Client: The target is exodeoxyribonuclease III from Eupercaria, possibly a single domain of it, and I have a 72-residue minibinder.

Target sequence: MTALNLISVNARGLNIPHKRTSVLEYLRKKNIDFAMIQESHLLCKDAGRLANRIYHPIATSSAATKSKGVMVLCKRKLKFDVIGSWVDDAGRIAIAKIRMDGKNIALISAYAPNVFDVAFYELLTKSLLDLTGFHVVLGADFNAVWDSSMDRTGGIESRDQRLASEALRQWATDTGMVDIWRMLNPSLKDFSFYSGRHSNEASV

Starting binder: SNNFEKDKNPKDMKKAAKKIAKLQKEYPELKLVVDYEEVEVRVYDEDGEFLGIVDGMSYKELVDRLEYFLEI

Computed backbone of the complex, before any changes:
Amino acid sequence: MTALNLISVNARGLNIPHKRTSVLEYLRKKNIDFAMIQESHLLCKDAGRLANRIYHPIATSSAATKSKGVMVLCKRKLKFDVIGSWVDDAGRIAIAKIRMDGKNIALISAYAPNVFDVAFYELLTKSLLDLTGFHVVLGADFNAVWDSSMDRTGGIESRDQRLASEALRQWATDTGMVDIWRMLNPSLKDFSFYSGRHSNEASV
Amino acid sequence: SNNFEKDKNPKDMKKAAKKIAKLQKEYPELKLVVDYEEVEVRVYDEDGEFLGIVDGMSYKELVDRLEYFLEI
């Protein structure tokens, strides 16, 4: 069994060429095998711009505008089969299903709305239920604080943030996601269920 | 807003064309497909597999980023 280096990164927009180079170089220097990218802001036709001789995307979801956007990137040299994929149409969920070293693995990049949205969490939950028998790796920006003691009460925006945090906690409880994560390969490093890359925001 | 557009200086374009032609000769196993209007290069391997799109906000930046792309 080979150890894998995984990361979740909220990129906060990748339409600037130098930033794409910086992100890919960061992955290379960290020897990352799979990266879950959020907020790519790349249109579907532009996903290939986040690629080089070392990394390329294997699942992408793009919005209709240069906003949102999630991707799963991999090293080209890794030996595995892509056995399926699923992406939403809003740039918020991308799932790559792979078979590697005799294991079925689902790699998920997800980006939650910044306001409470039951439909997003229902879709994510449905996607996880379809992955029975898979080792699931979720890299996500939930736009909410998982373990936050911060009180975001107040106006409509603060209420929406609190509702999103409560929904995230309920979703994690209902799906057993923390326990599922512990069943994944214990050699996974530098992955925080709540955090992505620390380039601009909470990250892995 | 027009200051956010790519710099398409014709003298820089001519210099970039020469440098890209030299890079194509240095990497004969790759195919470099230049789009001067979009200031970008699409890169393919010898089997025709797509490796990526290199672009820049100017032709000078395009060449610098292409050199880096090819080096790694």

What does the site look like?

Consultant: It spans the target's helical residues P17, H18, R20, T21, E25, K45, G48 and R49, and loop residues including I16, H41, N52, R53, I54, K66 and R76. All structures and outcomes here are computational, so a model's estimate of the interface, rather than an assay, decides each verdict. Each candidate is compared with the parent sequence, the best design so far.

Client: Which direction does binding move with I72L?

Consultant: Upward, in the prediction. The binder's last residue, in a loop, rests against target N52 as isoleucine and also reaches I54 as leucine. Branching farther from the backbone probably helps it meet that hydrophobic neighbor. I72L joins the parent sequence.

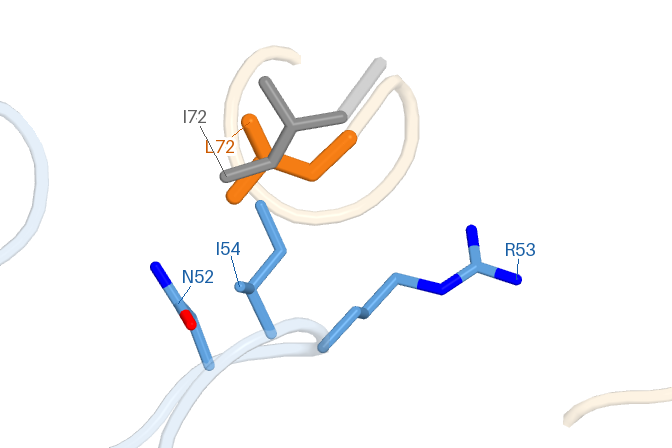
I72L beside target N52, R53 and I54, with the old side chain gray, the new one orange and target residues blue. In every panel, a dashed line is a polar contact in that particular model; only those that persist from model to model count as bonds in the text.

Client: Does F4P make the binder bind better?

Consultant: No, predicted binding stays about the same. The binder's loop residue F4 lies against target I16, while proline makes no lasting contact here, so the ring seems to contribute little. The parent sequence stands.

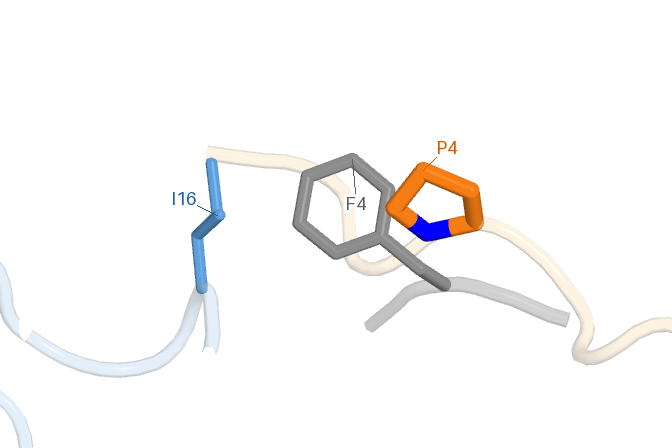
F4P near target I16.

Client: Evaluate F50L/L51K/R65S: better, worse or equivalent?

Consultant: A worse binder, as modelled. Binder loop position 50 leaves target G48 and only grazes R76. On strand 3, K51 keeps the backbone hydrogen bond to R76 but brings a positive charge close to it. In helix 2, serine loses R65's hydrogen bonds to target T21 and the P17 backbone. Binder I53 also loses G48, and binder E49 its salt bridge to R76. No single change can be blamed.

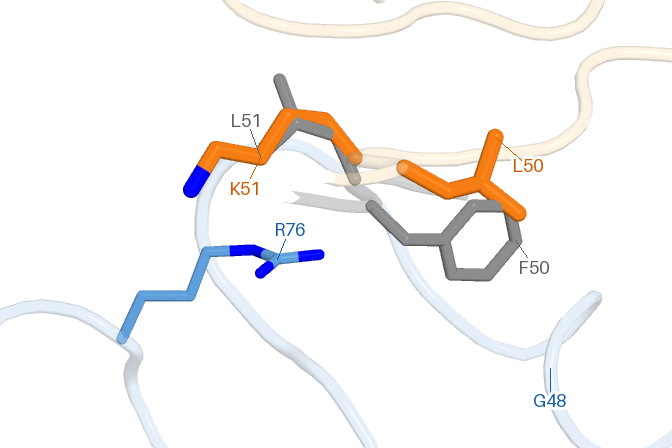
L51K and F50L with target G48 and R76.

Client: Does N3F/L51M/Y68F give the target a stronger partner than the parent sequence?

Consultant: No, an equivalent one is predicted. Binder loop position 3 loses a faint touch on target K66. M51 keeps the backbone bond to R76 and adds contact with R53. In helix 2, F68 lies against target T21 and E25 but lacks the hydroxyl that bonded to E25. The salt bridge from binder E49 also goes. Gains and losses may cancel, and nothing is kept.

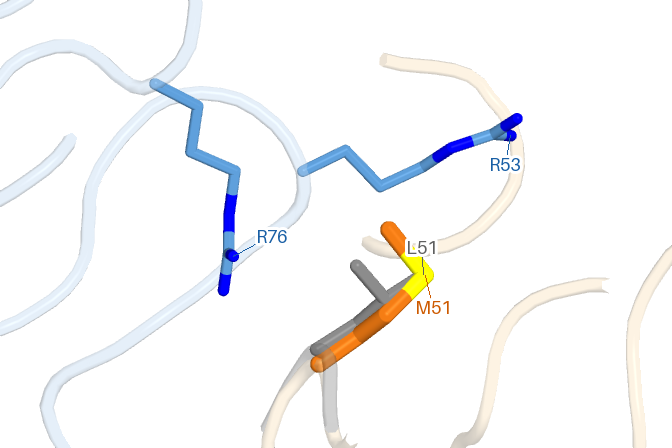
L51M with target R53 and R76.

Client: Which way does F4W/I53L/E61R move binding?

Consultant: Far downward, the model says. Binder W4 loses target I16. On strand 3, L53 still touches R49 but loses isoleucine's close fit and backbone hydrogen bond with G48. In helix 2, R61 gives up a light touch on P17 and H18. Binder F50 also leaves G48, and R65 trades its bond to P17 for contact with H18. The causes can't be separated here.

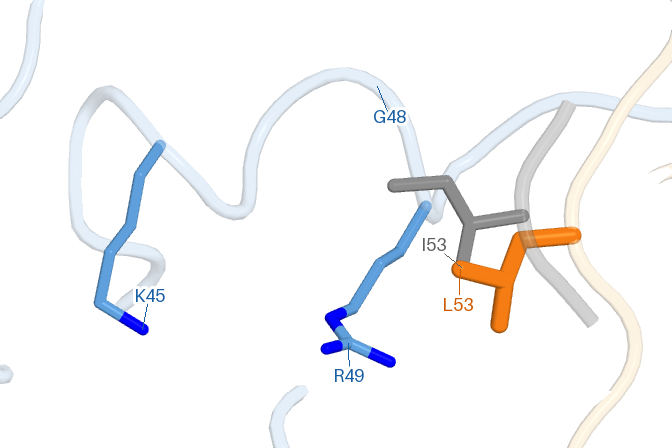
I53L with target K45, G48 and R49.

Client: Does E61K alone improve binding?

Consultant: No, it is predicted to bind far worse. Binder E61 only brushes target P17 and H18, and lysine holds neither. Farther off, binder I53 loses its hold on G48. Such light direct contact hardly explains the drop, but reversing a negative charge near an arginine-rich surface may be unfavorable.

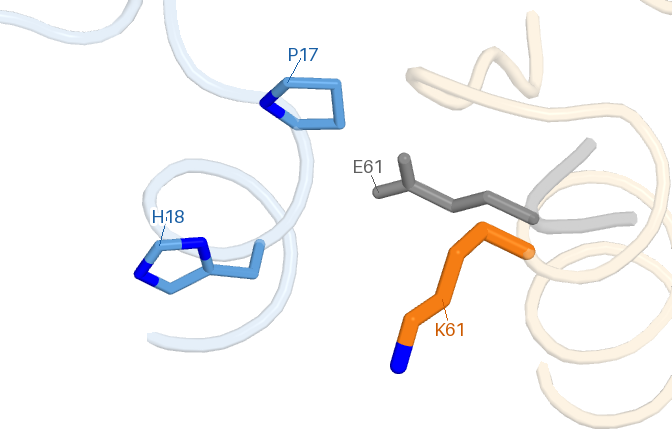
E61K near target P17 and H18.

Client: Is F69V better, worse or equivalent?

Consultant: Far worse, by prediction. The binder's F69, in helix 2, sits against target N52 and R53. With valine, the model cannot place the binder reliably, so there are no new contacts to read. Valine is probably too small to replace the ring, and it suits helices less well.

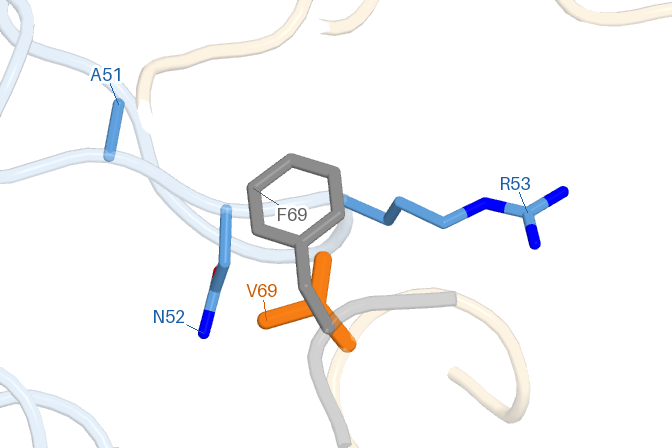
F69V with target A51, N52 and R53.

Client: Would E40V make a stronger partner?

Consultant: No, a far weaker one is expected. Binder E40, on strand 2, forms a salt bridge with target R49, which valine merely skims. Binder R42 now sits near R49, positive against positive, and the I53 contacts with G48 and the E49 bridge to R76 disappear. The acid likely both holds R49 and offsets R42.

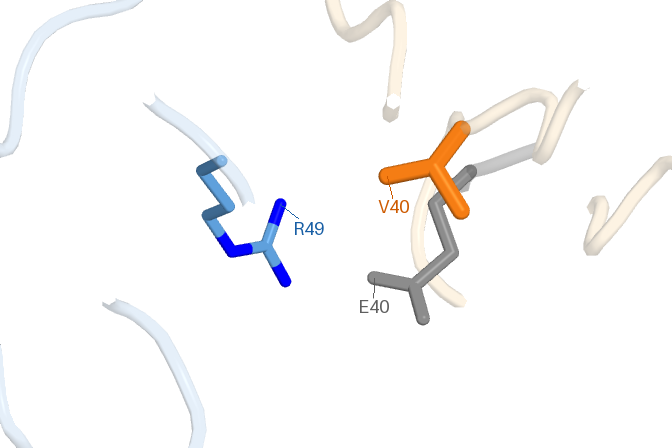
E40V beside target R49.

Client: Where does F69H take binding?

Consultant: Steeply downward, as computed. Histidine keeps target N52 but loses R53, and binder I53 no longer nestles against G48. Taken with valine, this suggests the position needs a large hydrophobic ring, which a smaller polar one cannot replace.

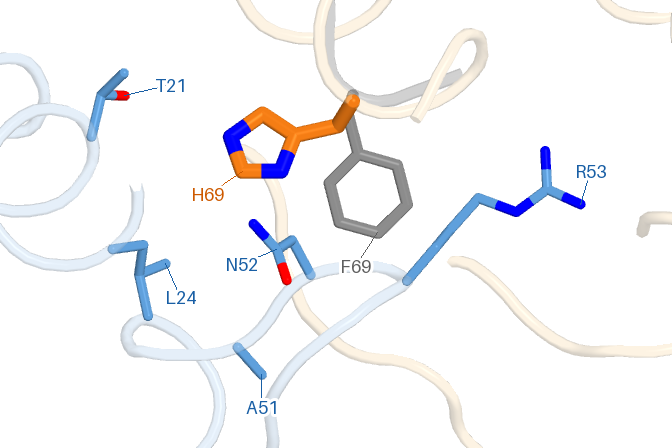
F69H with target T21, L24, A51, N52 and R53.

Client: Does D55Q help the binder?

Consultant: No, predicted binding is far worse. Binder D55, on strand 3, makes salt bridges to target R20 and R49. Glutamine is longer and neutral, and the model finds no trustworthy arrangement with it. A negative charge between those arginines appears central.

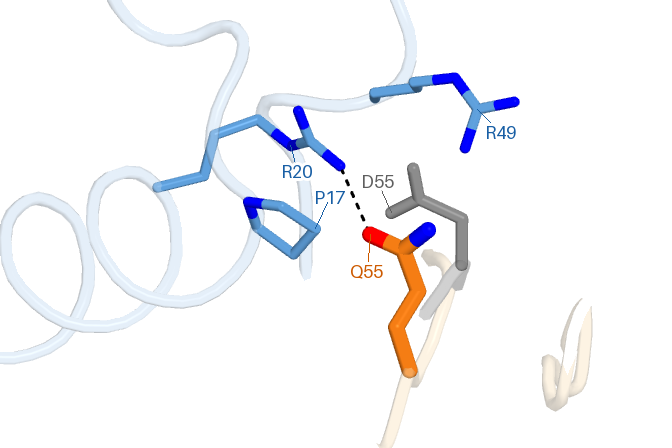
D55Q with target P17, R20 and R49.

Client: How does E61Q rate against the parent sequence?

Consultant: As a far worse binder, in the model. Glutamine loses the slight contact with target P17 and H18, and binder I53 again comes away from G48. Glutamine is nearly glutamate's size, so the missing negative charge could account for both this result and lysine's.

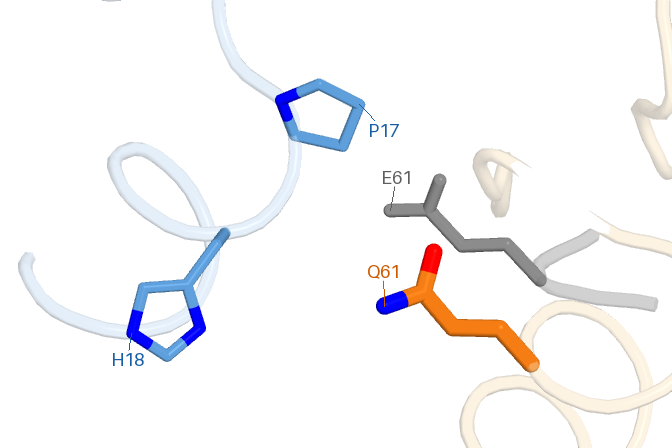
E61Q near target P17 and H18.

Client: Does the target get a stronger partner from I53Q?

Consultant: No, a far weaker one is predicted. Binder I53 fits against target G48 and R49 and bonds backbone to backbone with G48. Glutamine leaves the binder's placement uncertain. Glycine lets a neighbor come very close, and a hydrophobic side chain that favors strands plausibly suits that spot better than a flexible polar one.

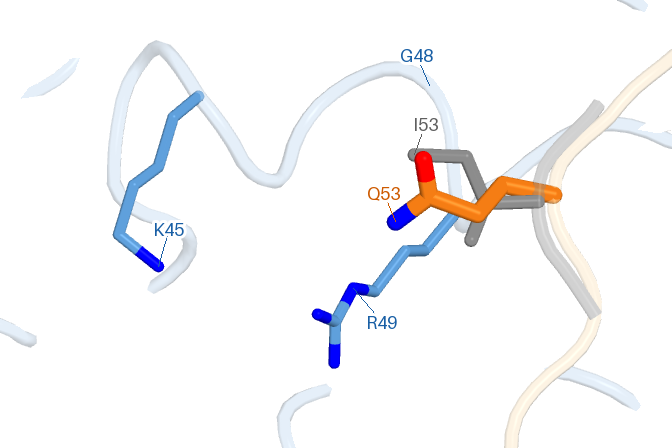
I53Q with target K45, G48 and R49.

Client: Which direction does binding go with Y27Q/L30G/R65K?

Consultant: Far downward, by prediction. Binder loop positions 27 and 30 lose their faint contact with target R53. K65 keeps arginine's charge but not its hydrogen bonds, only brushing P17, H18 and T21. Binder F69 and L72 gain contacts with R53, while I53 loses G48 and Y68 loses T21. Arginine's bonding may matter, but glycine could also loosen the binder's fold.

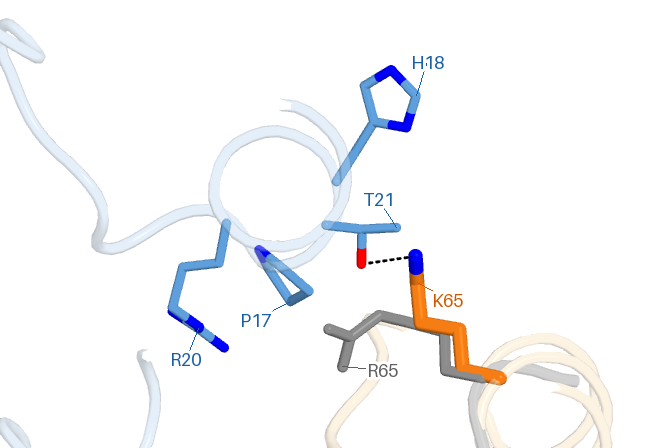
R65K with target P17, H18, R20 and T21.

Client: Does E61G bind any better?

Consultant: No, it is modelled as worse, though less severely than lysine or glutamine. Glycine loses target P17 and H18, binder I53 loses G48, and R65 loses its bond to the P17 backbone. Every replacement at 61 removes the acid, which supports a role for charge. The contacts don't explain why glycine costs less.

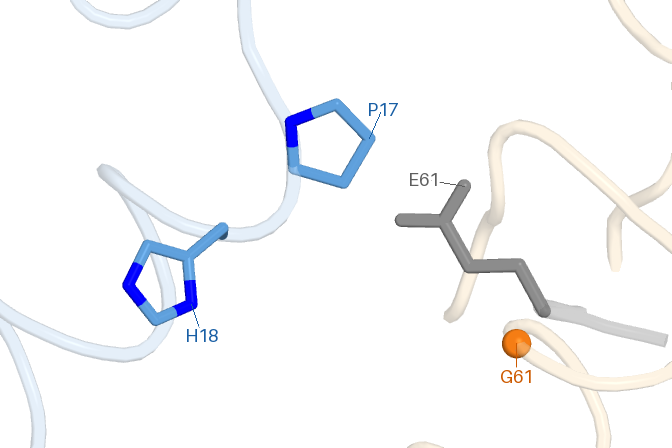
E61G near target P17 and H18.

Client: Evaluate L51W.

Consultant: A worse binder is predicted. Tryptophan keeps the backbone bond to target R76 and adds contact with R53 and R76, while binder E49 loses its bridge to R76. That bridge also vanished in the equivalent candidate containing L51M, so it is a doubtful explanation. The bulky ring may simply fit awkwardly.

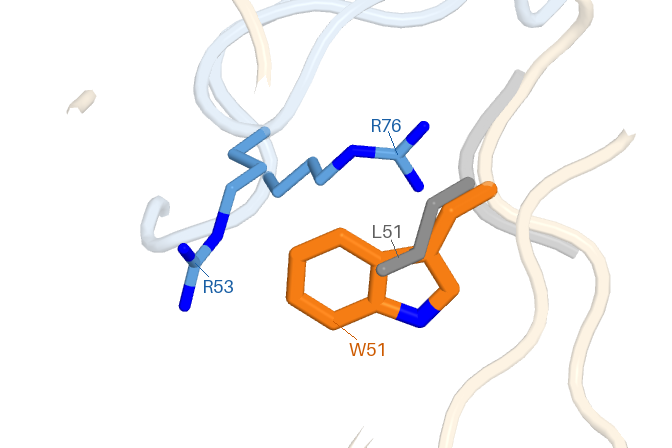
L51W with target R53 and R76.

Client: Is L30I/D55S/L72P a stronger partner?

Consultant: No, a far weaker one, as computed. In the parent sequence, binder L30 grazes target R53, D55 pairs with R20 and R49, and L72 meets N52 and I54. This candidate has no dependable docking position. Losing D55's charge is a reasonable suspect after D55Q, but the other changes may contribute.

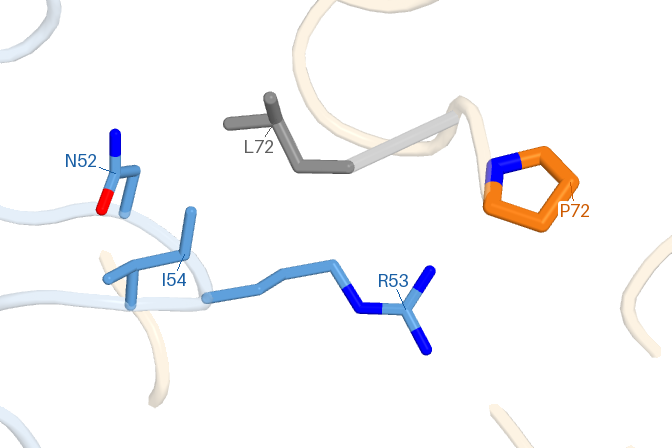
L72P with target N52, R53 and I54, the variant laid onto the earlier design's pose.

Client: Which way does binding move with E40D?

Consultant: Upward, the model predicts. Aspartate keeps the salt bridge to target R49 with a shorter side chain, and binder E49 loses its bridge to R76. The contacts don't explain the gain, though a less flexible acid may hold R49 at lower cost. E40D joins I72L in the parent sequence.

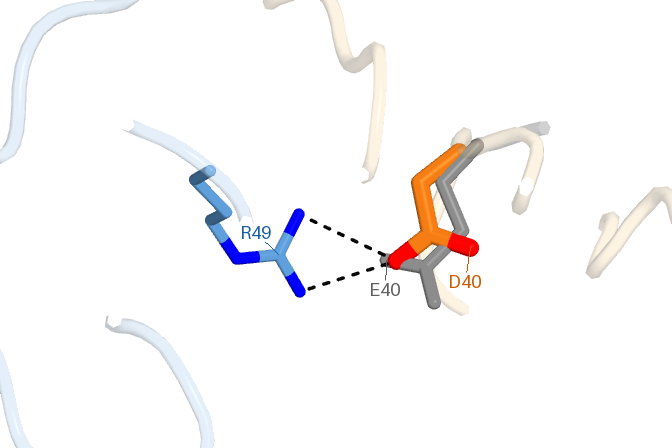
E40D beside target R49.

Client: Does F4P/F50L/M57L improve binding?

Consultant: Yes, predicted binding goes up. All three sit in binder loops. P4 keeps contact with target I16 this time, L50 leaves G48 and grazes R76, and L57 rests on P17 as methionine did. Binder N2 gains hydrogen bonds to target H41 and K66. Proline might steady that end of the chain, but F4P alone made little difference earlier, so the credit belongs to the set. All three are kept.

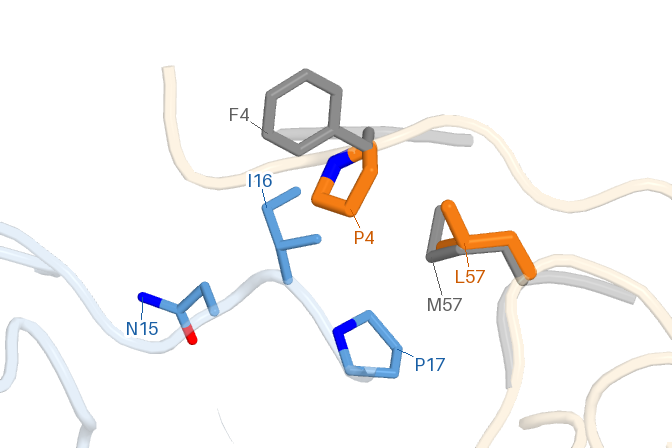
F4P and M57L with target N15, I16 and P17.

Client: Which design is best overall?

Consultant: The one carrying F4P/E40D/F50L/M57L/I72L. It is predicted to bind far better than the start, with a confidently modelled interface.

Final sequence: SNNPEKDKNPKDMKKAAKKIAKLQKEYPELKLVVDYEEVDVRVYDEDGELLGIVDGLSYKELVDRLEYFLEL

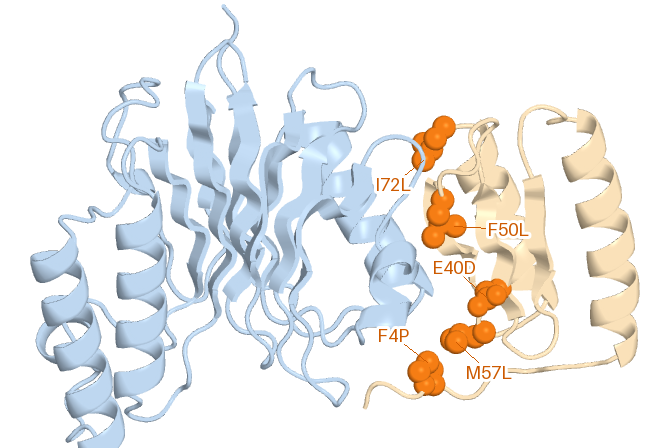
The final complex, with the target pale blue, the binder pale orange and side chains that differ from the start as orange spheres.

Client: What does this target want from a binder?

Consultant: The predictions favor acids facing its arginines: binder D55 between target R20 and R49, and an acid at 40, preferably aspartate, against R49. They also favor glutamate at 61, despite its slight direct contact.

Among the binder's hydrophobic positions, they favor I53 against target G48 and R49, F69 against N52 and R53, and leucine at 72 beside N52. Many weaker candidates lose the contact between I53 and G48. Binder R65 bonds to target P17 and T21, and Y68 to E25, though neither is changed alone. The final design also sets N2 against H41 and K66, P4 against I16 and L57 against P17.

The predictions argue against removing the acids at 40, 55 or 61, making 53 polar, or putting a smaller residue at 69. Position 51 holds target R76 through its backbone, and tryptophan there fares worse despite touching more of the target.